# Design review: a minibinder against a bacterial phosphopantetheine-binding protein

The target was a phosphopantetheine-binding protein from bacteria, possibly a single domain of it.

Target sequence: MREDIIDDILKHIKSVVIPGSNVKPNDMLFESGVLDSFSMVELISFLENKYSIRLTEEDLIKENLETILKIAHLVEKKKK

Starting binder sequence: DEEDEKVILEFIEFVKEELAKKITSEEERERFEKLKKKAKEIFPKYPSEKWKEKYKNYKEKLKKYSAKEILRFFLFELMIIAENQ

All structures and binding changes here came from computational prediction, and none was measured.

## Trial 1: Phe73Trp

Swapping binder Phe73 for Trp left predicted affinity about the same as that of the parent, the best design so far and at this point the starting sequence. Both rings lay against target Ser37 and Phe38 from the binder's fourth helix. The larger indole found no additional partner, which suggested that phenylalanine already covered the available surface. The swap was dropped.

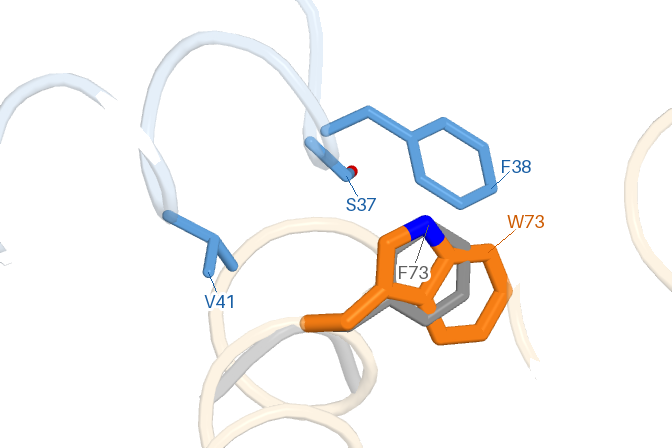
Binder Phe73Trp beside target Ser37, Phe38 and Val41, with the old side chain gray, the new one orange and the target's residues blue. In every panel, a dashed line is a polar contact in that particular model; only those that persist from model to model count as bonds in the text.

## Trial 2: Lys68Arg and Glu83Ala

With Lys68Arg and Glu83Ala together, the binder outperformed the parent in silico. Near one end of helix 4, Lys68 had sat close to the like-charged target Arg54. Arginine remained near that charge but also formed a salt bridge with target Glu48.

At the other end, Glu83 had touched target Phe30 and paired with Lys62, at the price of lying near the negative Glu31. Alanine gave up the salt bridge, removed the like-charge pairing and rested against Phe30 and Glu31. Binder Phe76 also lost contact with target Leu60. Either swap could have improved the charge balance, and their effects were not separated. Both were carried into the new parent.

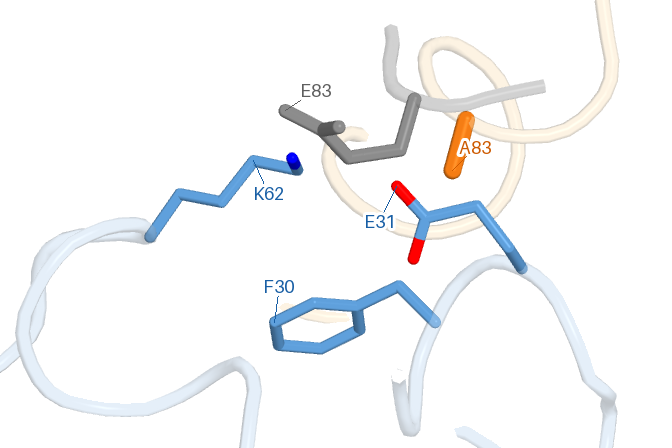
Binder Glu83Ala with target Phe30, Glu31 and Lys62.

## Trial 3: Glu69Gln

Glu69Gln made no appreciable difference to predicted binding. In helix 4, glutamine leaned on target Val41 as glutamate had, while binder Leu75 slipped away from target Leu60. The two side chains are similar in size, so the charge at this position appeared to matter little. The parent kept Glu69.

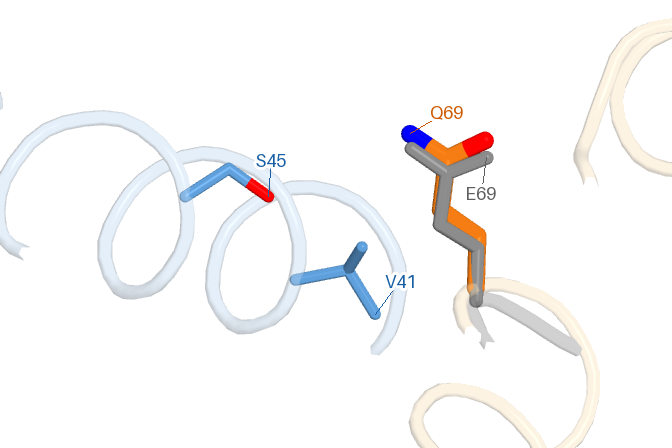
Binder Glu69Gln with target Val41 and Ser45.

## Trial 4: Leu75Phe and Phe76Val

Leu75Phe combined with Phe76Val lowered predicted affinity. Phe76, in the middle of helix 4, had spanned target Ser37, Met40, Val41, Ile44 and Leu65, a largely hydrophobic patch. Valine reached only Ser37 and Met40. Next door, the new Phe75 added target Ile61 to the existing Leu60 contact, but binder Met79 lost Ile61. Underfilling the patch was the likeliest cause, although the pairing left that unproven. Neither swap was kept.

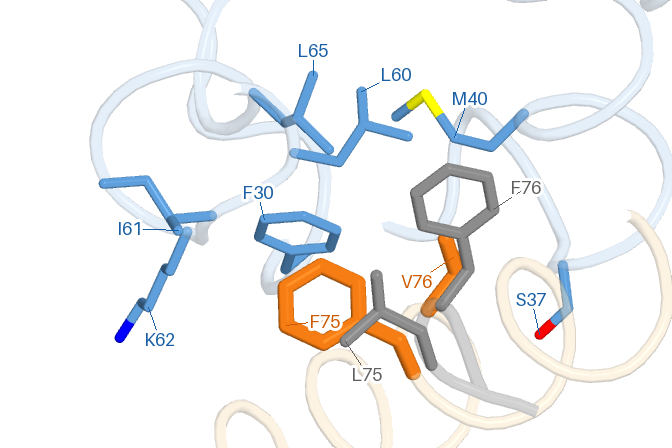
Binder Phe76Val and Leu75Phe with target Phe30, Ser37, Met40, Leu60, Ile61, Lys62 and Leu65.

## Trial 5: Leu75Ala

The Leu75Ala variant performed on a par with the parent in silico. Leucine had touched target Leu60, whereas alanine made no consistent contact with the target. Binder Phe76 picked up Leu60 instead, which may have compensated. Position 75 therefore looked peripheral, and the parent was unchanged.

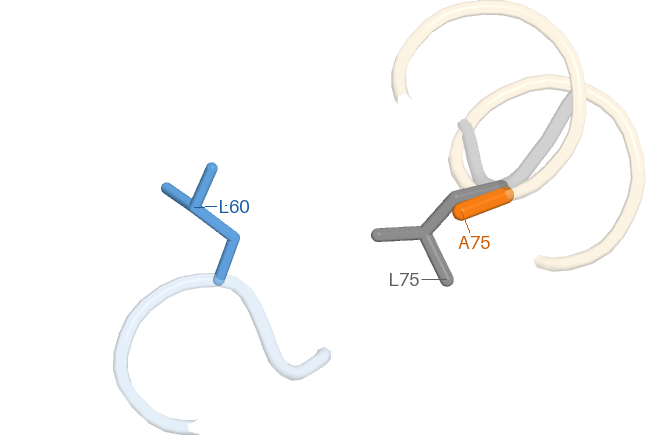
Binder Leu75Ala with target Leu60.

## Trial 6: Ile80Met

For Ile80Met, the predicted effect was neutral. Isoleucine, late in helix 4, had rested against target Asp36 and Ser37. The longer, more flexible methionine kept Asp36 and exchanged Ser37 for Phe30 and Leu35. Those more hydrophobic partners brought no evident gain, suggesting that either side chain filled the space adequately. Ile80 stayed.

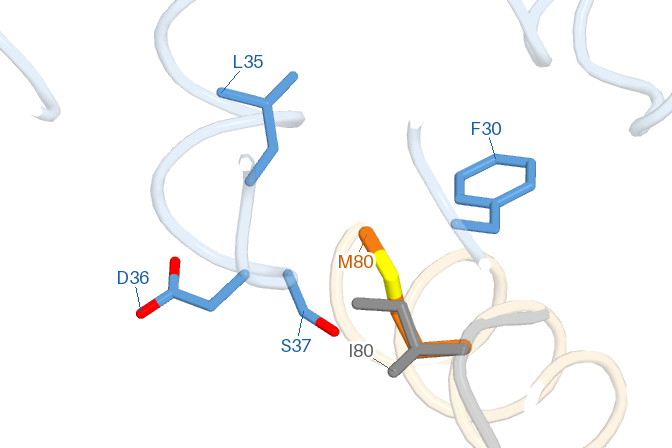
Binder Ile80Met with target Phe30, Leu35, Asp36 and Ser37.

## Trial 7: Tyr58Leu and Phe76Trp

The variant carrying Tyr58Leu and Phe76Trp was predicted to bind far more weakly. In helix 3, Leu58 preserved the tyrosine's contact with target Phe38. Trp76 held on to target Ser37, Met40 and Leu65 and reached Phe30, but lost Val41 and Ile44.

The changes spread along helix 4. Binder Leu75, Met79 and Ile80 lost target Leu60, Phe30 and Asp36, respectively. A new hydrogen bond from binder Glu69 to target Ser45 and closer packing of binder Glu77 on Ser37 did not make up the difference. The bulky indole may have displaced the helix, though losing the aromatic ring at 58 could also have contributed. Both swaps were discarded.

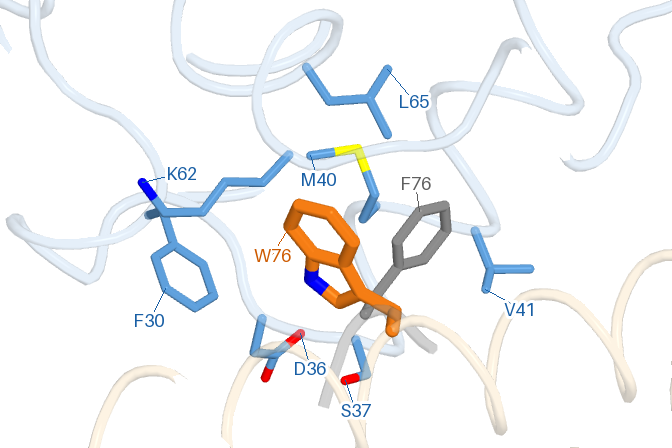
Binder Phe76Trp with target Phe30, Asp36, Ser37, Met40, Val41, Lys62 and Leu65.

## Trial 8: Ile80Ala and Ala83Glu

Predicted affinity fell when Ile80Ala was paired with Ala83Glu. Alanine at 80 lost target Asp36 and Ser37 and only grazed Phe30. Restoring Glu83 brought back both the salt bridge to target Lys62 and the proximity to the like-charged Glu31, while this position lost Phe30.

Binder Met79 also left Phe30, and binder Asn84 lost its hydrogen bond to that residue's backbone, although Phe76 regained target Leu60. The end of helix 4 seemed to have loosened its hold around Phe30, but neither swap could be blamed individually. The parent was retained.

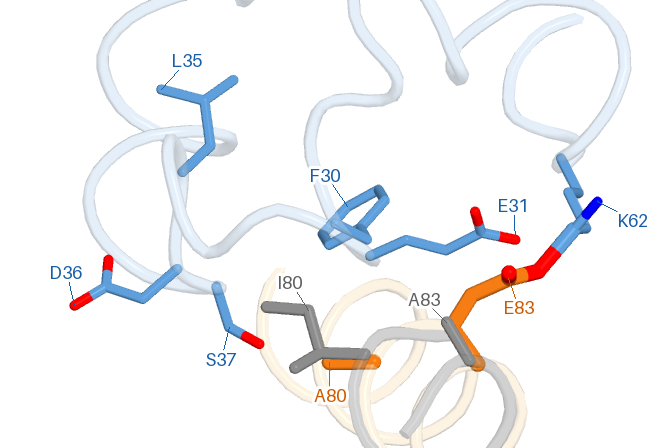
Binder Ala83Glu and Ile80Ala with target Phe30, Glu31, Leu35, Asp36, Ser37 and Lys62.

## Trial 9: Tyr65Leu

Predicted affinity held steady with Tyr65Leu. From the loop preceding helix 4, tyrosine had touched target Phe38 and Val41, while leucine touched only Phe38. Neither the ring nor its hydroxyl appeared essential, perhaps because other binder residues also covered Val41. The swap was not adopted.

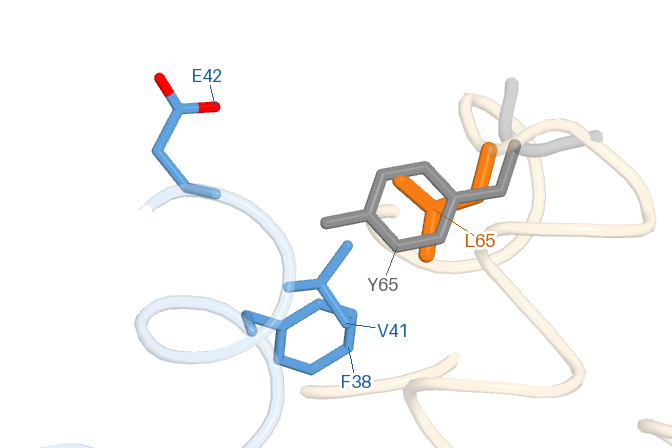
Binder Tyr65Leu with target Phe38, Val41 and Glu42.

## Trial 10: Lys34Gln

Lys34Gln neither raised nor lowered predicted affinity noticeably. Both side chains, projecting from helix 2, only brushed target Glu57. With so slight a contact, the positive charge apparently contributed little. Lys34 remained in the parent.

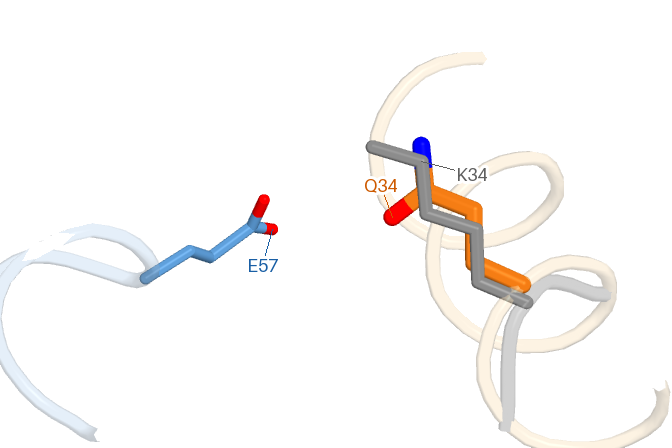
Binder Lys34Gln with target Glu57.

## Trial 11: Arg31Gln

With Arg31Gln, the binder was predicted to bind more tightly. This helix 2 position lay against target Glu57 before and after the swap. Arginine had formed a salt bridge there in the starting design, but that bridge was already absent in the parent, so glutamine had none to lose. The contacts did not explain the gain itself. Gln31 joined Arg68 and Ala83 in the new parent.

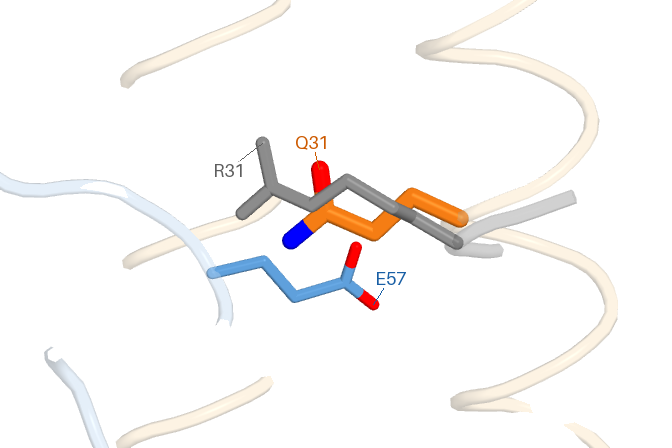
Binder Arg31Gln with target Glu57.

## Trial 12: Arg72Leu and Met79Trp

Together, Arg72Leu and Met79Trp underperformed the parent in silico. From helix 4, Arg72 had made a salt bridge to target Glu48, donated a hydrogen bond to the backbone of Leu55 and lain against Leu60. Leucine kept only the Leu60 contact.

Trp79 retained methionine's contacts with target Phe30, Ile61, Lys62 and Leu65 and added Leu60. Binder Arg68 took over the bond to Leu55, Phe76 reached Phe30, and Ile80 reached Ser37. The extra packing seemed insufficient to replace the polar interactions of Arg72, though the tryptophan might have carried its own cost. Neither swap went forward.

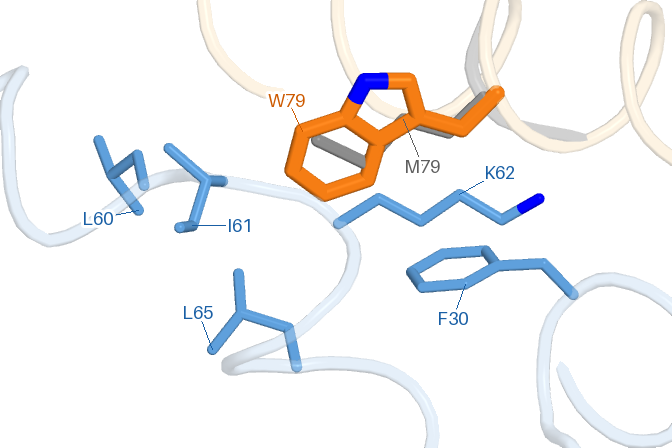
Binder Met79Trp with target Phe30, Leu60, Ile61, Lys62 and Leu65.

## Trial 13: Arg72Leu

The predicted effect of Arg72Leu alone was negative. Leucine lost the bonds to target Glu48 and Leu55 and made only glancing contact with Val41, Ile44, Ser45 and Leu60. Binder Arg68 again bonded to the Leu55 backbone and Ile80 again reached target Ser37, without rescuing the design.

Removing Arg72 was thus enough to weaken predicted binding, which left the effect of Trp79 in the previous trial unresolved. The site appeared to suit a long side chain that could cross hydrophobic surface and end in hydrogen bond donors. Arg72 was kept.

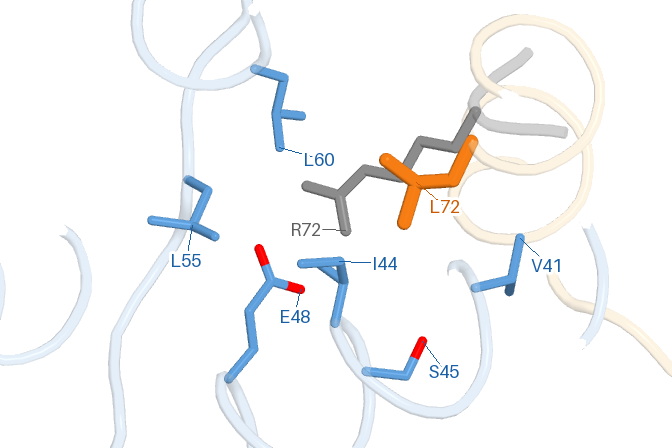
Binder Arg72Leu with target Val41, Ile44, Ser45, Glu48, Leu55 and Leu60.

## Trial 14: Leu62Phe and Phe76Tyr

Leu62Phe with Phe76Tyr gave a binder predicted to bind more weakly. In helix 3, Phe62 touched target Phe38 just as leucine had. Tyr76 kept target Ser37, Met40, Val41 and Leu65 but lost Ile44, plausibly because its hydroxyl was poorly suited to the hydrophobic patch. Valine and tryptophan at 76 had also lost Ile44, pointing to a close fit for phenylalanine, but each had come with a second swap. The parent stood.

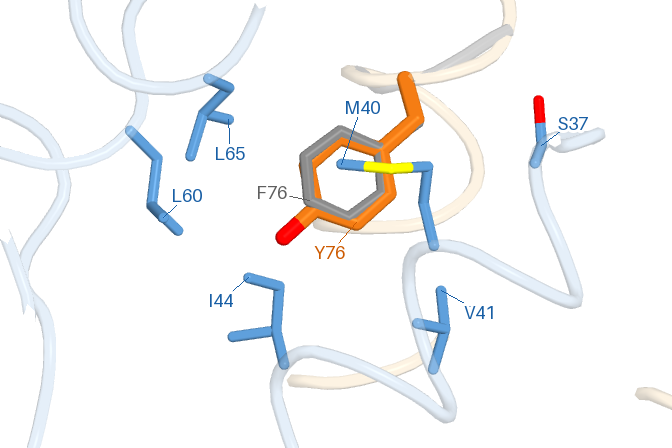
Binder Phe76Tyr with target Ser37, Met40, Val41, Ile44, Leu60 and Leu65.

## Trial 15: Glu77Asp

Glu77Asp caused a steep fall in predicted affinity. Like glutamate, aspartate made both a backbone hydrogen bond and a second hydrogen bond with target Ser37, and it also packed against that residue. Elsewhere, binder Arg68 lost its packing on target Arg54, and Met79 lost target Leu65.

The local contacts did not account for so large a drop. Possibly the shorter side chain could maintain its bonding only by shifting helix 4, and aspartate is also less favorable in helices than glutamate. The swap was rejected.

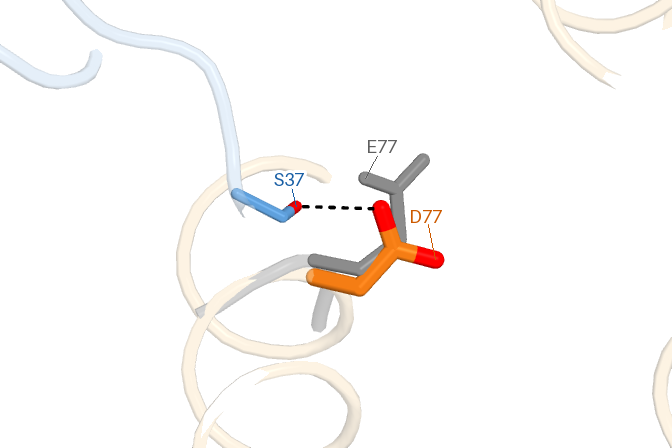
Binder Glu77Asp with target Ser37.

## Trial 16: Tyr65Phe and Arg72Lys

The pairing of Tyr65Phe and Arg72Lys underperformed by a wide margin in silico. Phe65 preserved the loop's contacts with target Phe38 and Val41. Lys72 kept the Glu48 salt bridge and the Leu60 contact and added Ile44, but lost the hydrogen bond to the target's Leu55 backbone. Binder Arg68, Met79 and Ala83 lost their packing on target Arg54, Lys62 and Phe30, respectively, while Phe76 gained Leu60.

Because position 65 had tolerated leucine, Lys72 was the stronger suspect, though it was not tested alone. Arginine's broad guanidinium group can engage an acid and a backbone carbonyl at once, which neither lysine nor leucine did here. Neither swap was kept.

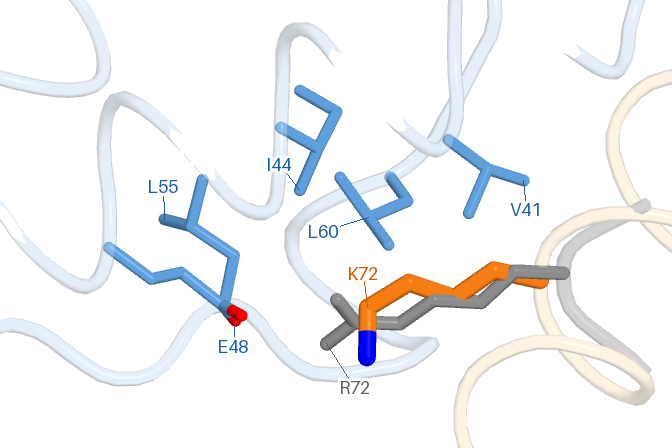
Binder Arg72Lys with target Val41, Ile44, Glu48, Leu55 and Leu60.

## The final design

The best design was the parent established in trial 11, carrying Arg31Gln, Lys68Arg and Glu83Ala. It outperformed the starting binder in silico, and its interface was predicted with confidence.

Final binder sequence: DEEDEKVILEFIEFVKEELAKKITSEEEREQFEKLKKKAKEIFPKYPSEKWKEKYKNYKEKLKKYSAREILRFFLFELMIIAANQ

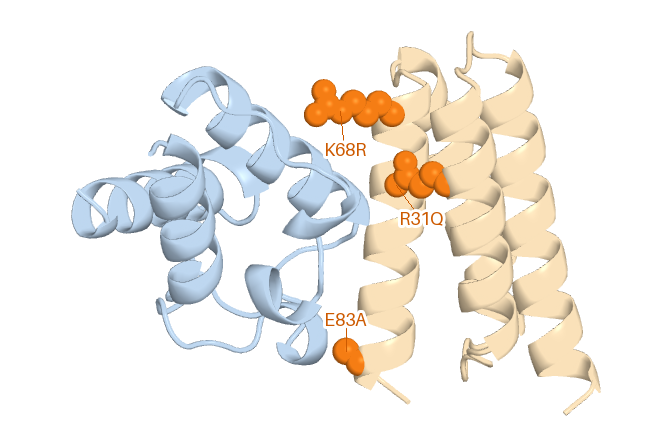
The whole final complex, with the target pale blue, the binder pale orange and the side chains that differ from the start shown as orange spheres.

## What the predictions favored against this target

Helix 4 carried most of the interface. The predictions favored Phe76 on the patch around target Met40, Val41, Ile44 and Leu65, Arg72 linking target Glu48 to the Leu55 backbone, and Glu77 bonded to target Ser37. Single swaps supported the choices at 72 and 77, while the case for Phe76 rested on paired swaps.

Around target Phe30, the favored arrangement was binder Met79, a sizeable hydrophobic residue at 80 (Ile or Met), a small neutral Ala83 and the hydrogen bond from Asn84. Ala83 helped as a pair with Arg68, which added a second salt bridge to target Glu48. Beside target Glu57, binder Gln31 was preferred to arginine for reasons that remained unclear.

Target Phe38 was covered by binder Tyr58, Lys61, Leu62, Tyr65 and Phe73. Positions 65 and 73 tolerated the other hydrophobic residues tried singly, and positions 34, 69 and 75 also accepted substitution without predicted gain.

The predictions argued against shortening Glu77, replacing Arg72, or changing the size or polarity of Phe76, and against combining a small residue at 80 with an acid at 83. Even swaps that looked conservative appeared in some of the designs with the largest predicted losses.